Q: A phenylalanine on the target helix faces side chains from two different helices of a 69-residue minibinder. The target is a phage tail assembly protein from Limosilactobacillus, or possibly one domain of it.

Target sequence: MAKTVTLKATTVLGKDFTIMDSMGNIKKINEGIKQIYKRIDALDQKKETVLFAEYNEVITDEVIKQVAKLLDLSKDDAKKLEDMSYNDLFTFYSTAVNEFTGMTTPSVREMQKRQEQAMQALSAEDPKQNSED

Starting binder: SAPEEILAAVAELQKRVEPGSKPAQALQEARDASEALRDGELPELTDFEVALEIFMSIRIVRLVLKAVN

This is the structural model for those sequences.
Amino acid sequence: MAKTVTLKATTVLGKDFTIMDSMGNIKKINEGIKQIYKRIDALDQKKETVLFAEYNEVITDEVIKQVAKLLDLSKDDAKKLEDMSYNDLFTFYSTAVNEFTGMTTPSVREMQKRQEQAMQALSAEDPKQNSED
Amino acid sequence: SAPEEILAAVAELQKRVEPGSKPAQALQEARDASEALRDGELPELTDFEVALEIFMSIRIVRLVLKAVN
């Protein structure tokens, strides 16, 4: 049975949108998640310290773009996504990620291990002396 | 668990940063998020949302560690 997620967008876009776990949508979601992490990594390279609010600003901007792609919105309708509830957009996207791709705690734990290994290597080599441009 | 490992790193780094500084604020945010996850205070989060909070917290710890060394 196909899994579906619905964005209730009647107030802002004039209708509701439903997507399913098609191969195309799964591919778009996987690519979107990679883009989110890539933009987070880019933010880390630009700033010495980053706050949750700064990460969330980048994540929110990308989620809006990814939702527009998933719904095949026109340029005009994609701009209107900024007028929707942040919680509604993020819940729609995160539910689609969770239900369609099977992304689970194990993939998160693997990413955590990479970060911990990087932190250990960085500390062992005196990170202030090993800073990269 | 990941939240508990983050909390241990935060506790150590909090001793090495100036109170009220941006690094101190970032560490407090990572601490608050990790305590909430450890204590089950965020039951409404999807696995993806949990992954993002953990990812952001680990990145904060890494950046502060780099800054203080």

How are the mutants judged?

A: Each is compared with the template, the best design so far, and takes its place only by outperforming it. All structures and binding effects here are predicted by computation, and none is measured at the bench.

Q: Binder I60, in helix 3, rests against that phenylalanine, target F52, and against target Y55. What does I60Y do?

A: It scores far below the template, and no reliable bound arrangement emerges. A tyrosine ring may be too large to sit beside those two aromatic residues.

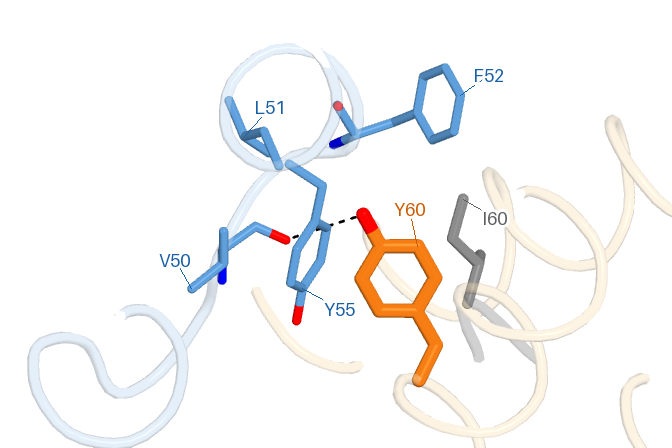
I60Y near target F52 and Y55, with the old side chain gray, the new one orange and target residues blue. These views use one predicted model apiece and draw its polar contacts as dashes; the text counts only contacts that most of the models share.

Q: Binder I54 touches target Q112, and binder L63 meets target D44 and V50. How does I54V+L63Y fare?

A: It underperforms badly in silico. The valine touches target M111, while the tyrosine lies along target K47 to T49, hydrogen bonding to the backbone of K47 and E48. Binder T46 loses target N98. These contacts do not readily explain so large a drop.

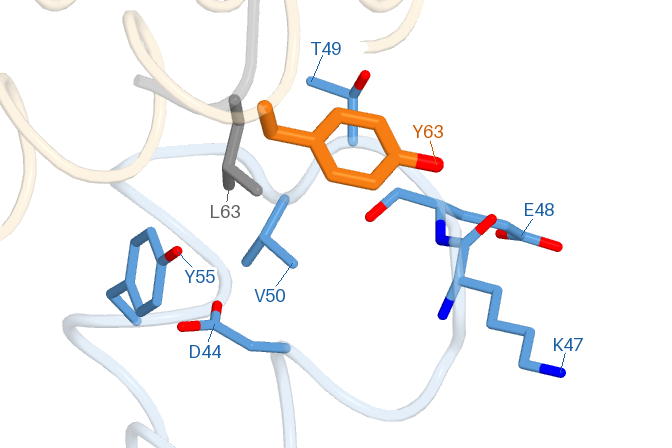
L63Y beside target D44 and the loop from K47 to V50.

Q: What about E29F+R59V? Binder E29 touches target L51 and F52 and hydrogen bonds to the latter's backbone, while binder R59 forms salt bridges with target D41 and D44.

A: The pair is expected to hurt greatly, and the binder cannot be placed with confidence. Neither new side chain can make those polar bonds, a likely cause, though the two losses cannot be separated.

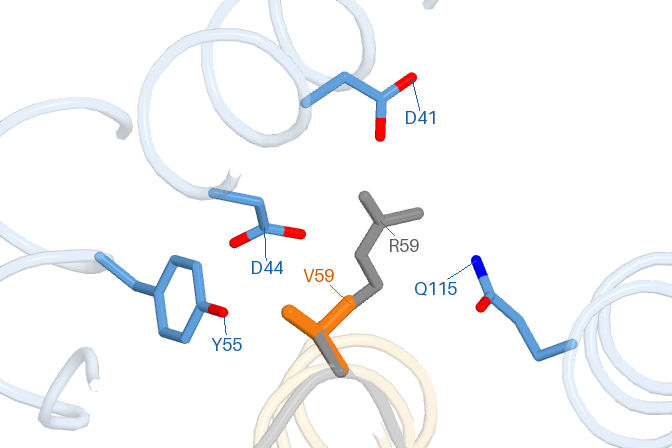
R59V overlaid on the template's pose, near target D41 and D44.

Q: Binder I58 lies against target Q112 and Q115, next to the salt-bridging binder R59. What comes of I58V+R59E?

A: That mutant is far inferior by the score and yields no dependable complex. Glutamate would face two target aspartates, so repulsion is plausible, although the smaller valine may contribute.

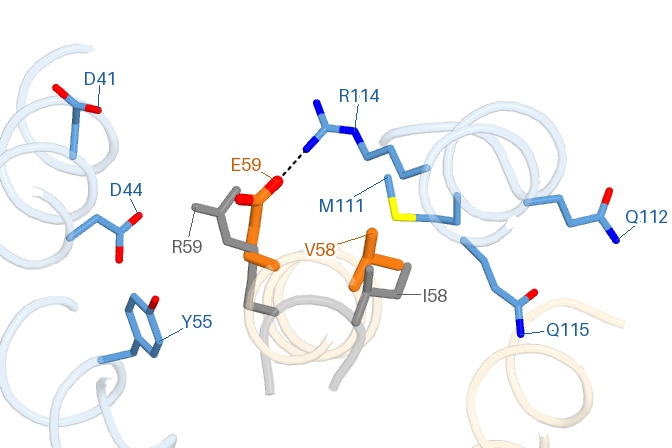
I58V+R59E with target D41, D44, Q112 and Q115.

Q: Binder F48 nestles against target Y93, S94 and V97. What happens with F48S?

A: It is predicted to be very harmful, leaving the binding mode uncertain. Serine is probably too small and polar to fill this largely hydrophobic pocket.

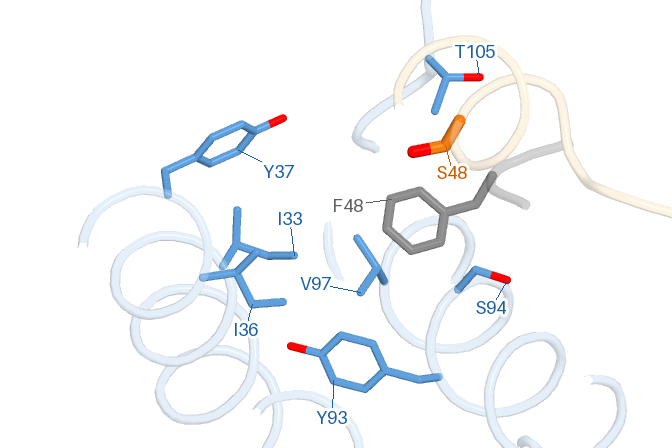
F48S among target Y93, S94 and V97.

Q: And I60L, where the binder's isoleucine meets target F52 and Y55?

A: It scores far below the template, with no trustworthy placement. Leucine is the same size as isoleucine but branches differently, which suggests that shape matters here beyond hydrophobicity.

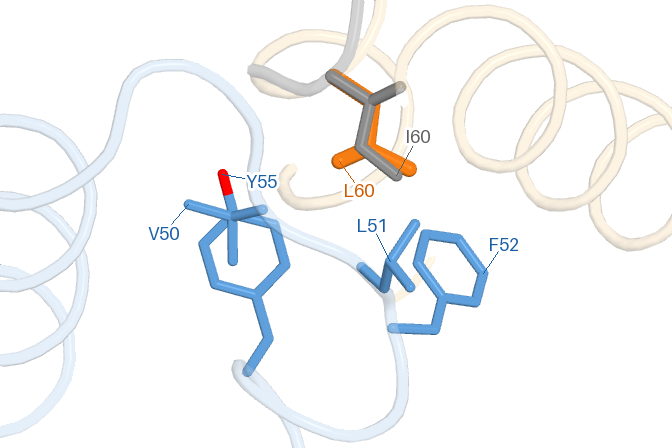
I60L next to target V50, F52 and Y55.

Q: Binder A30, in helix 2, only grazes target F52. What is the effect of A30Y?

A: This replacement is expected to hurt severely. The complex is not confidently modelled, perhaps because a ring has no room where a methyl group sits.

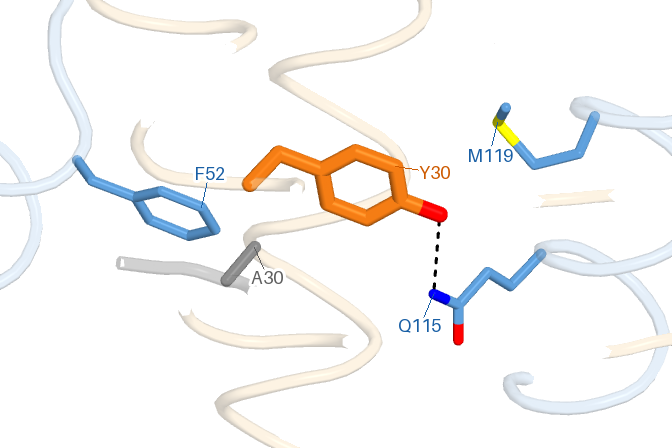
A30Y with target F52, Q115 and M119.

Q: How does F48L do, at the binder position facing target Y93, S94 and V97?

A: It is predicted to be harmless, scoring about level, so the template keeps F48. Leucine retains those partners and reaches target I33, though binder T46 and E49 lose touch with target N98 and S94, respectively. Hydrophobic bulk apparently suffices without a ring.

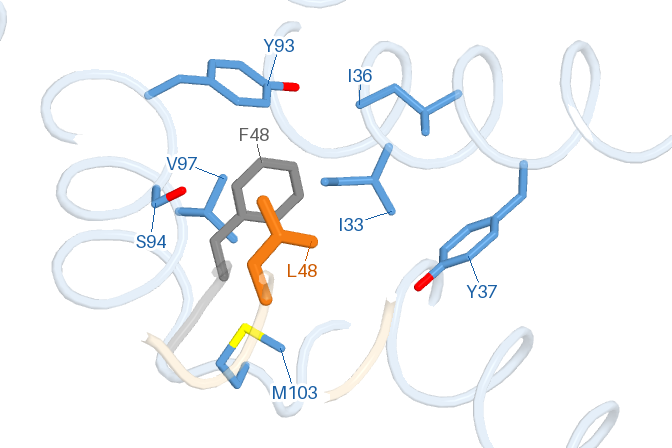
F48L among target I33, Y93, S94 and V97.

Q: Binder M56 leans on target F52 and Y55, and binder R59 pairs with the target aspartates. What of M56Y+R59Q?

A: It underperforms heavily in silico, and no clear pose results. Tyrosine might crowd the target's rings, and neutral glutamine cannot form salt bridges. Either could be responsible.

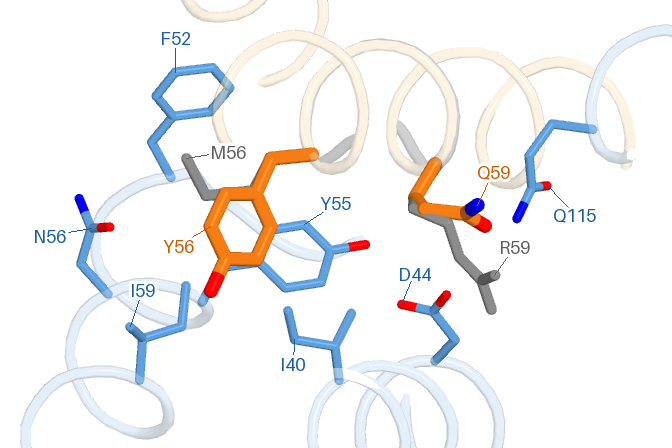
M56Y+R59Q overlaid on the template's pose, near target D44, F52 and Y55.

Q: What does I58Q do, given that the binder's isoleucine contacts target Q112 and Q115?

A: It outperforms the template in silico and is carried forward. The glutamine lies against target Q115 and M119, and binder A2 gains a backbone hydrogen bond to target E116. A longer, polar side chain may suit this glutamine-rich target helix.

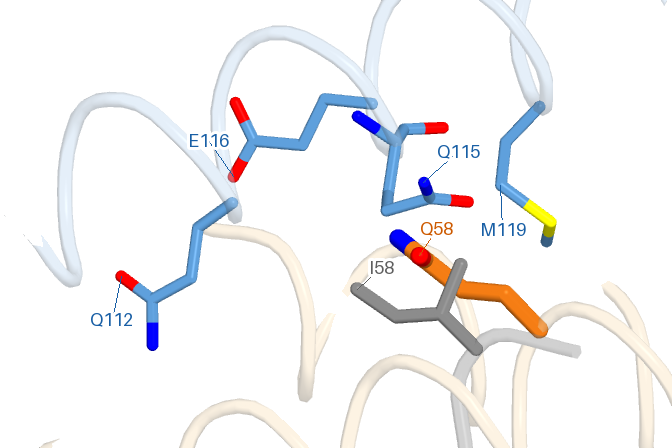
I58Q alongside target Q112, Q115, E116 and M119.

Q: Binder D47 lightly brushes target N98 and M103 to T105. How does D47Y compare with the new template?

A: It is far inferior by the score, with no settled bound position. Added bulk or lost charge could matter, but such faint contacts explain little.

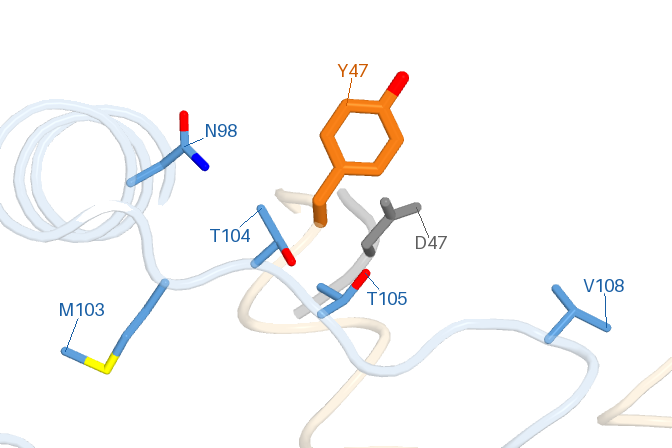
D47Y near target N98, M103, T104 and T105.

Q: And A51L+L63F? Binder A51 skims target Y37 and V108, while binder L63 touches target D44 and V50.

A: Together they are predicted to be very harmful. The new leucine only skims target V108, and the phenylalanine meets target D44 and E48. Binder F48 gains target M103, but binder L52 and V61 lose target Y37 and M119, respectively. The extra bulk may unseat helix 3.

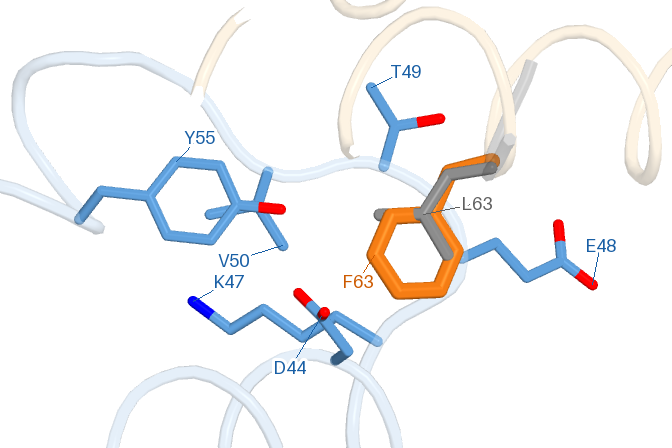
L63F beside target D44, E48 and V50.

Q: Binder V61 sits against target M119. What follows from V61W?

A: The mutant scores far below the template and lacks a credible docked structure. Tryptophan is probably too big for the space beside that target helix.

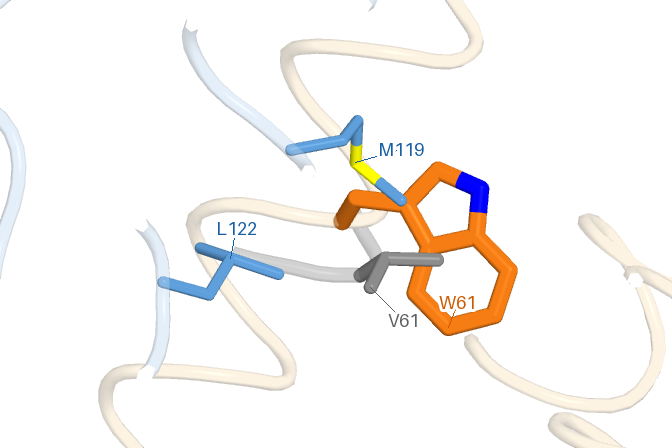
V61W overlaid on the template's pose, with target M119 and L122.

Q: Binder E29 bonds to the backbone of target F52, and binder Q58 contacts target Q115 and M119. What does E29M+Q58H give?

A: It is expected to hurt a great deal, and the pose is unresolved. Methionine cannot reproduce glutamate's hydrogen bond, which may be the cost, but histidine could share the blame.

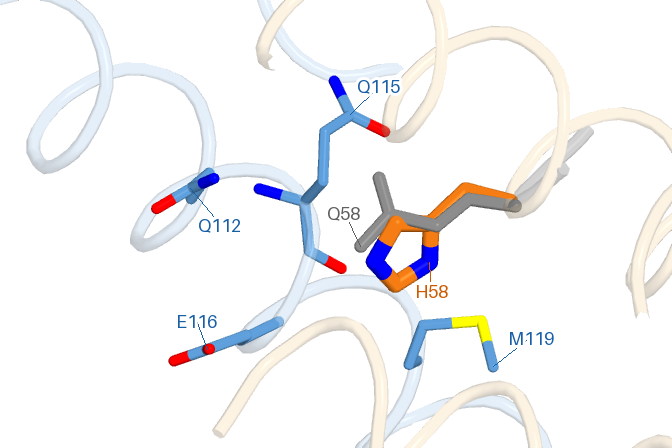
Q58H overlaid on the template's pose, near target Q115 and M119.

Q: Binder I6, in helix 1, hardly reaches target M119, while binder F48 lies among target I33, Y93, S94 and V97. How about I6V+F48Y?

A: It underperforms by a wide margin in silico. The pose shifts, the valine has no stable partner, and the tyrosine contacts target I33, Y37 and M103 to T105. Binder A2 loses its hydrogen bond. The pocket may reject the added hydroxyl, although that replacement is not tested alone.

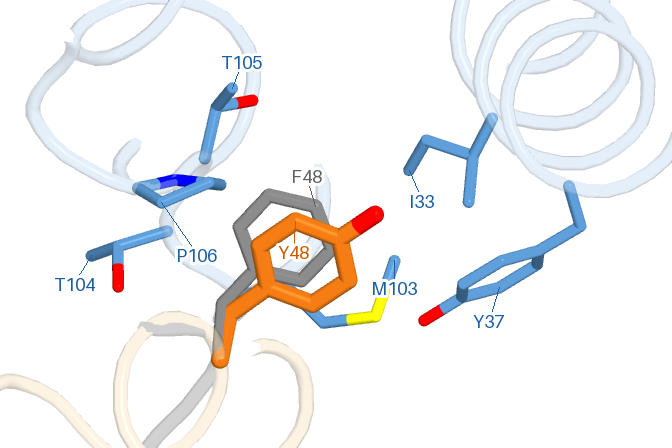
F48Y with the old binder overlaid on the new pose, near target I33, Y37 and M103 to T105.

Q: Binder I60 touches target F52 and Y55, and binder L65 touches target L122. What does I60Q+L65S do?

A: It is superior by the score and becomes the template. Glutamine keeps both aromatic neighbors and adds a hydrogen bond to the backbone of target V50. The serine makes no lasting contact, and binder A2 loses its bond to target E116. The slim, flexible amide may fit where tyrosine and leucine apparently do not, but the credit belongs to the pair.

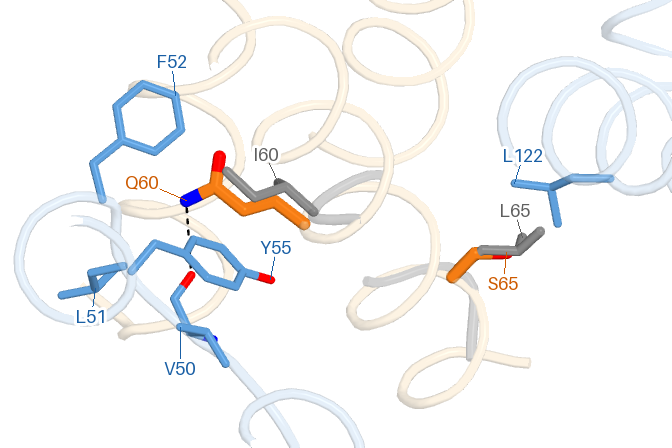
I60Q+L65S with target V50, F52, Y55 and L122.

Q: Binder Q60 now holds that backbone bond, while binder V61 has no consistent partner. What about Q60W+V61F?

A: It scores far below the new template, with no convincing complex. Losing the amide and introducing two rings probably disrupts the fit, in line with the other aromatic replacements at these positions.

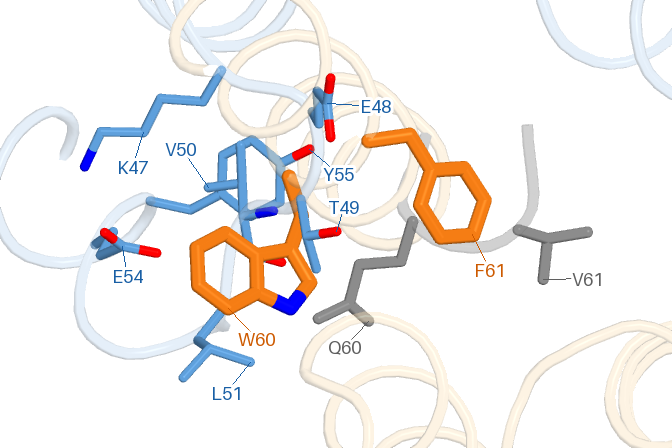
Q60W+V61F overlaid on the template's pose, near target V50, L51 and Y55.

Q: Binder A8 and E12, in helix 1, make no regular contact with the target. How does A8R+E12W fare?

A: It is predicted to be roughly neutral and is not kept. The arginine just brushes target S123 and the tryptophan finds no steady partner, so both seem peripheral to the interface.

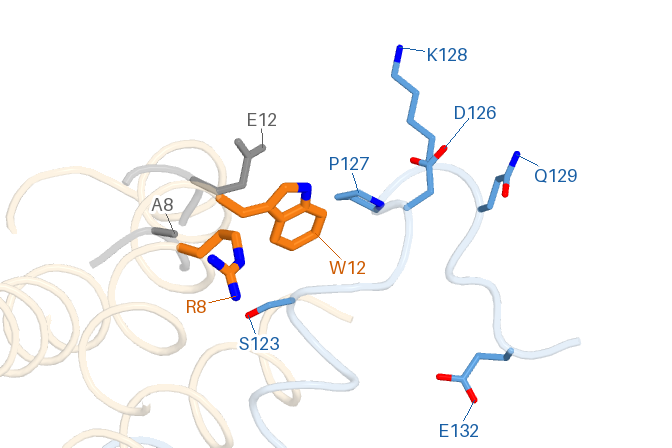
A8R+E12W with target S123, D126 and P127.

Q: Binder F55 rests on target Y37 and I40, and binder L63 on target D44 and V50. What is the result of F55S+L63K?

A: The pair is expected to help, and both replacements are kept. Serine touches target Q115, and lysine hydrogen bonds to the backbone of target D44, K47 and E48. Binder L52 gains target I59, and binder R59 gains target I40 and Y55. Lysine may cap exposed carbonyls where the target helix ends, while serine may let its neighbors settle closer, but neither effect is isolated.

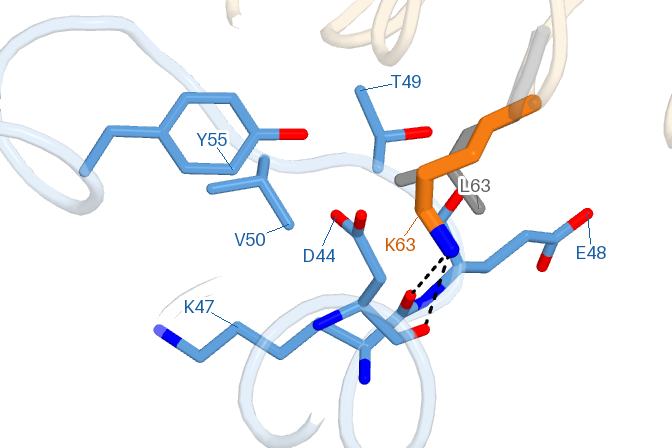
L63K beside target D44, K47 and E48.

Q: Which design ranks highest overall?

A: The one carrying F55S+I58Q+I60Q+L63K+L65S, which scores far above the start and has a confidently predicted interface.

Its sequence: SAPEEILAAVAELQKRVEPGSKPAQALQEARDASEALRDGELPELTDFEVALEISMSQRQVRKVSKAVN

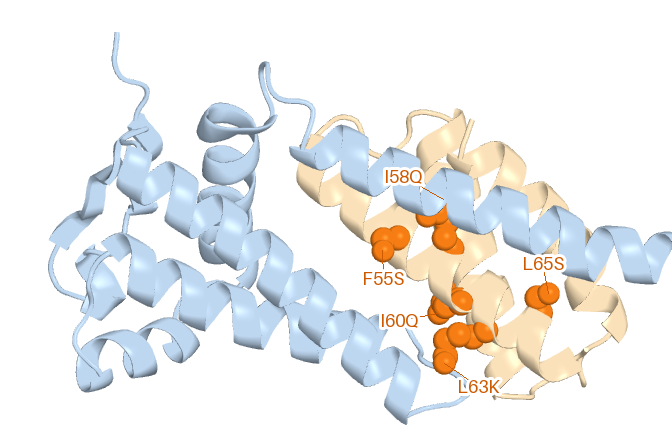
The whole final complex, with the target pale blue, the binder pale orange and side chains that differ from the start as orange spheres.

Q: What does this target want from a binder?

A: The predictions favor a helix 3 that is hydrophobic early and polar later. Binder position 48 wants phenylalanine or leucine against target I33, Y93 and V97. Binder L52 covers target Y37, I59 and F90, and binder M56 meets target F52 and Y55.

Further along, binder R59 and R62 answer the acidic patch of target D41 and D44. The favored design also reaches the target's backbone with glutamines at binder 58 and 60, lysine at 63, and K22 and E29 from helix 2. Several of these preferences rest only on paired replacements or modelled contacts.

The predictions disfavor serine or tyrosine at binder 48, leucine at 60, and mutants that give up E29 or R59. They also weigh against new aromatic rings at binder 30, 47, 56, 60, 61 and 63. Near the target's loop from K47 to L51, they favor slender side chains that can hydrogen bond to its backbone.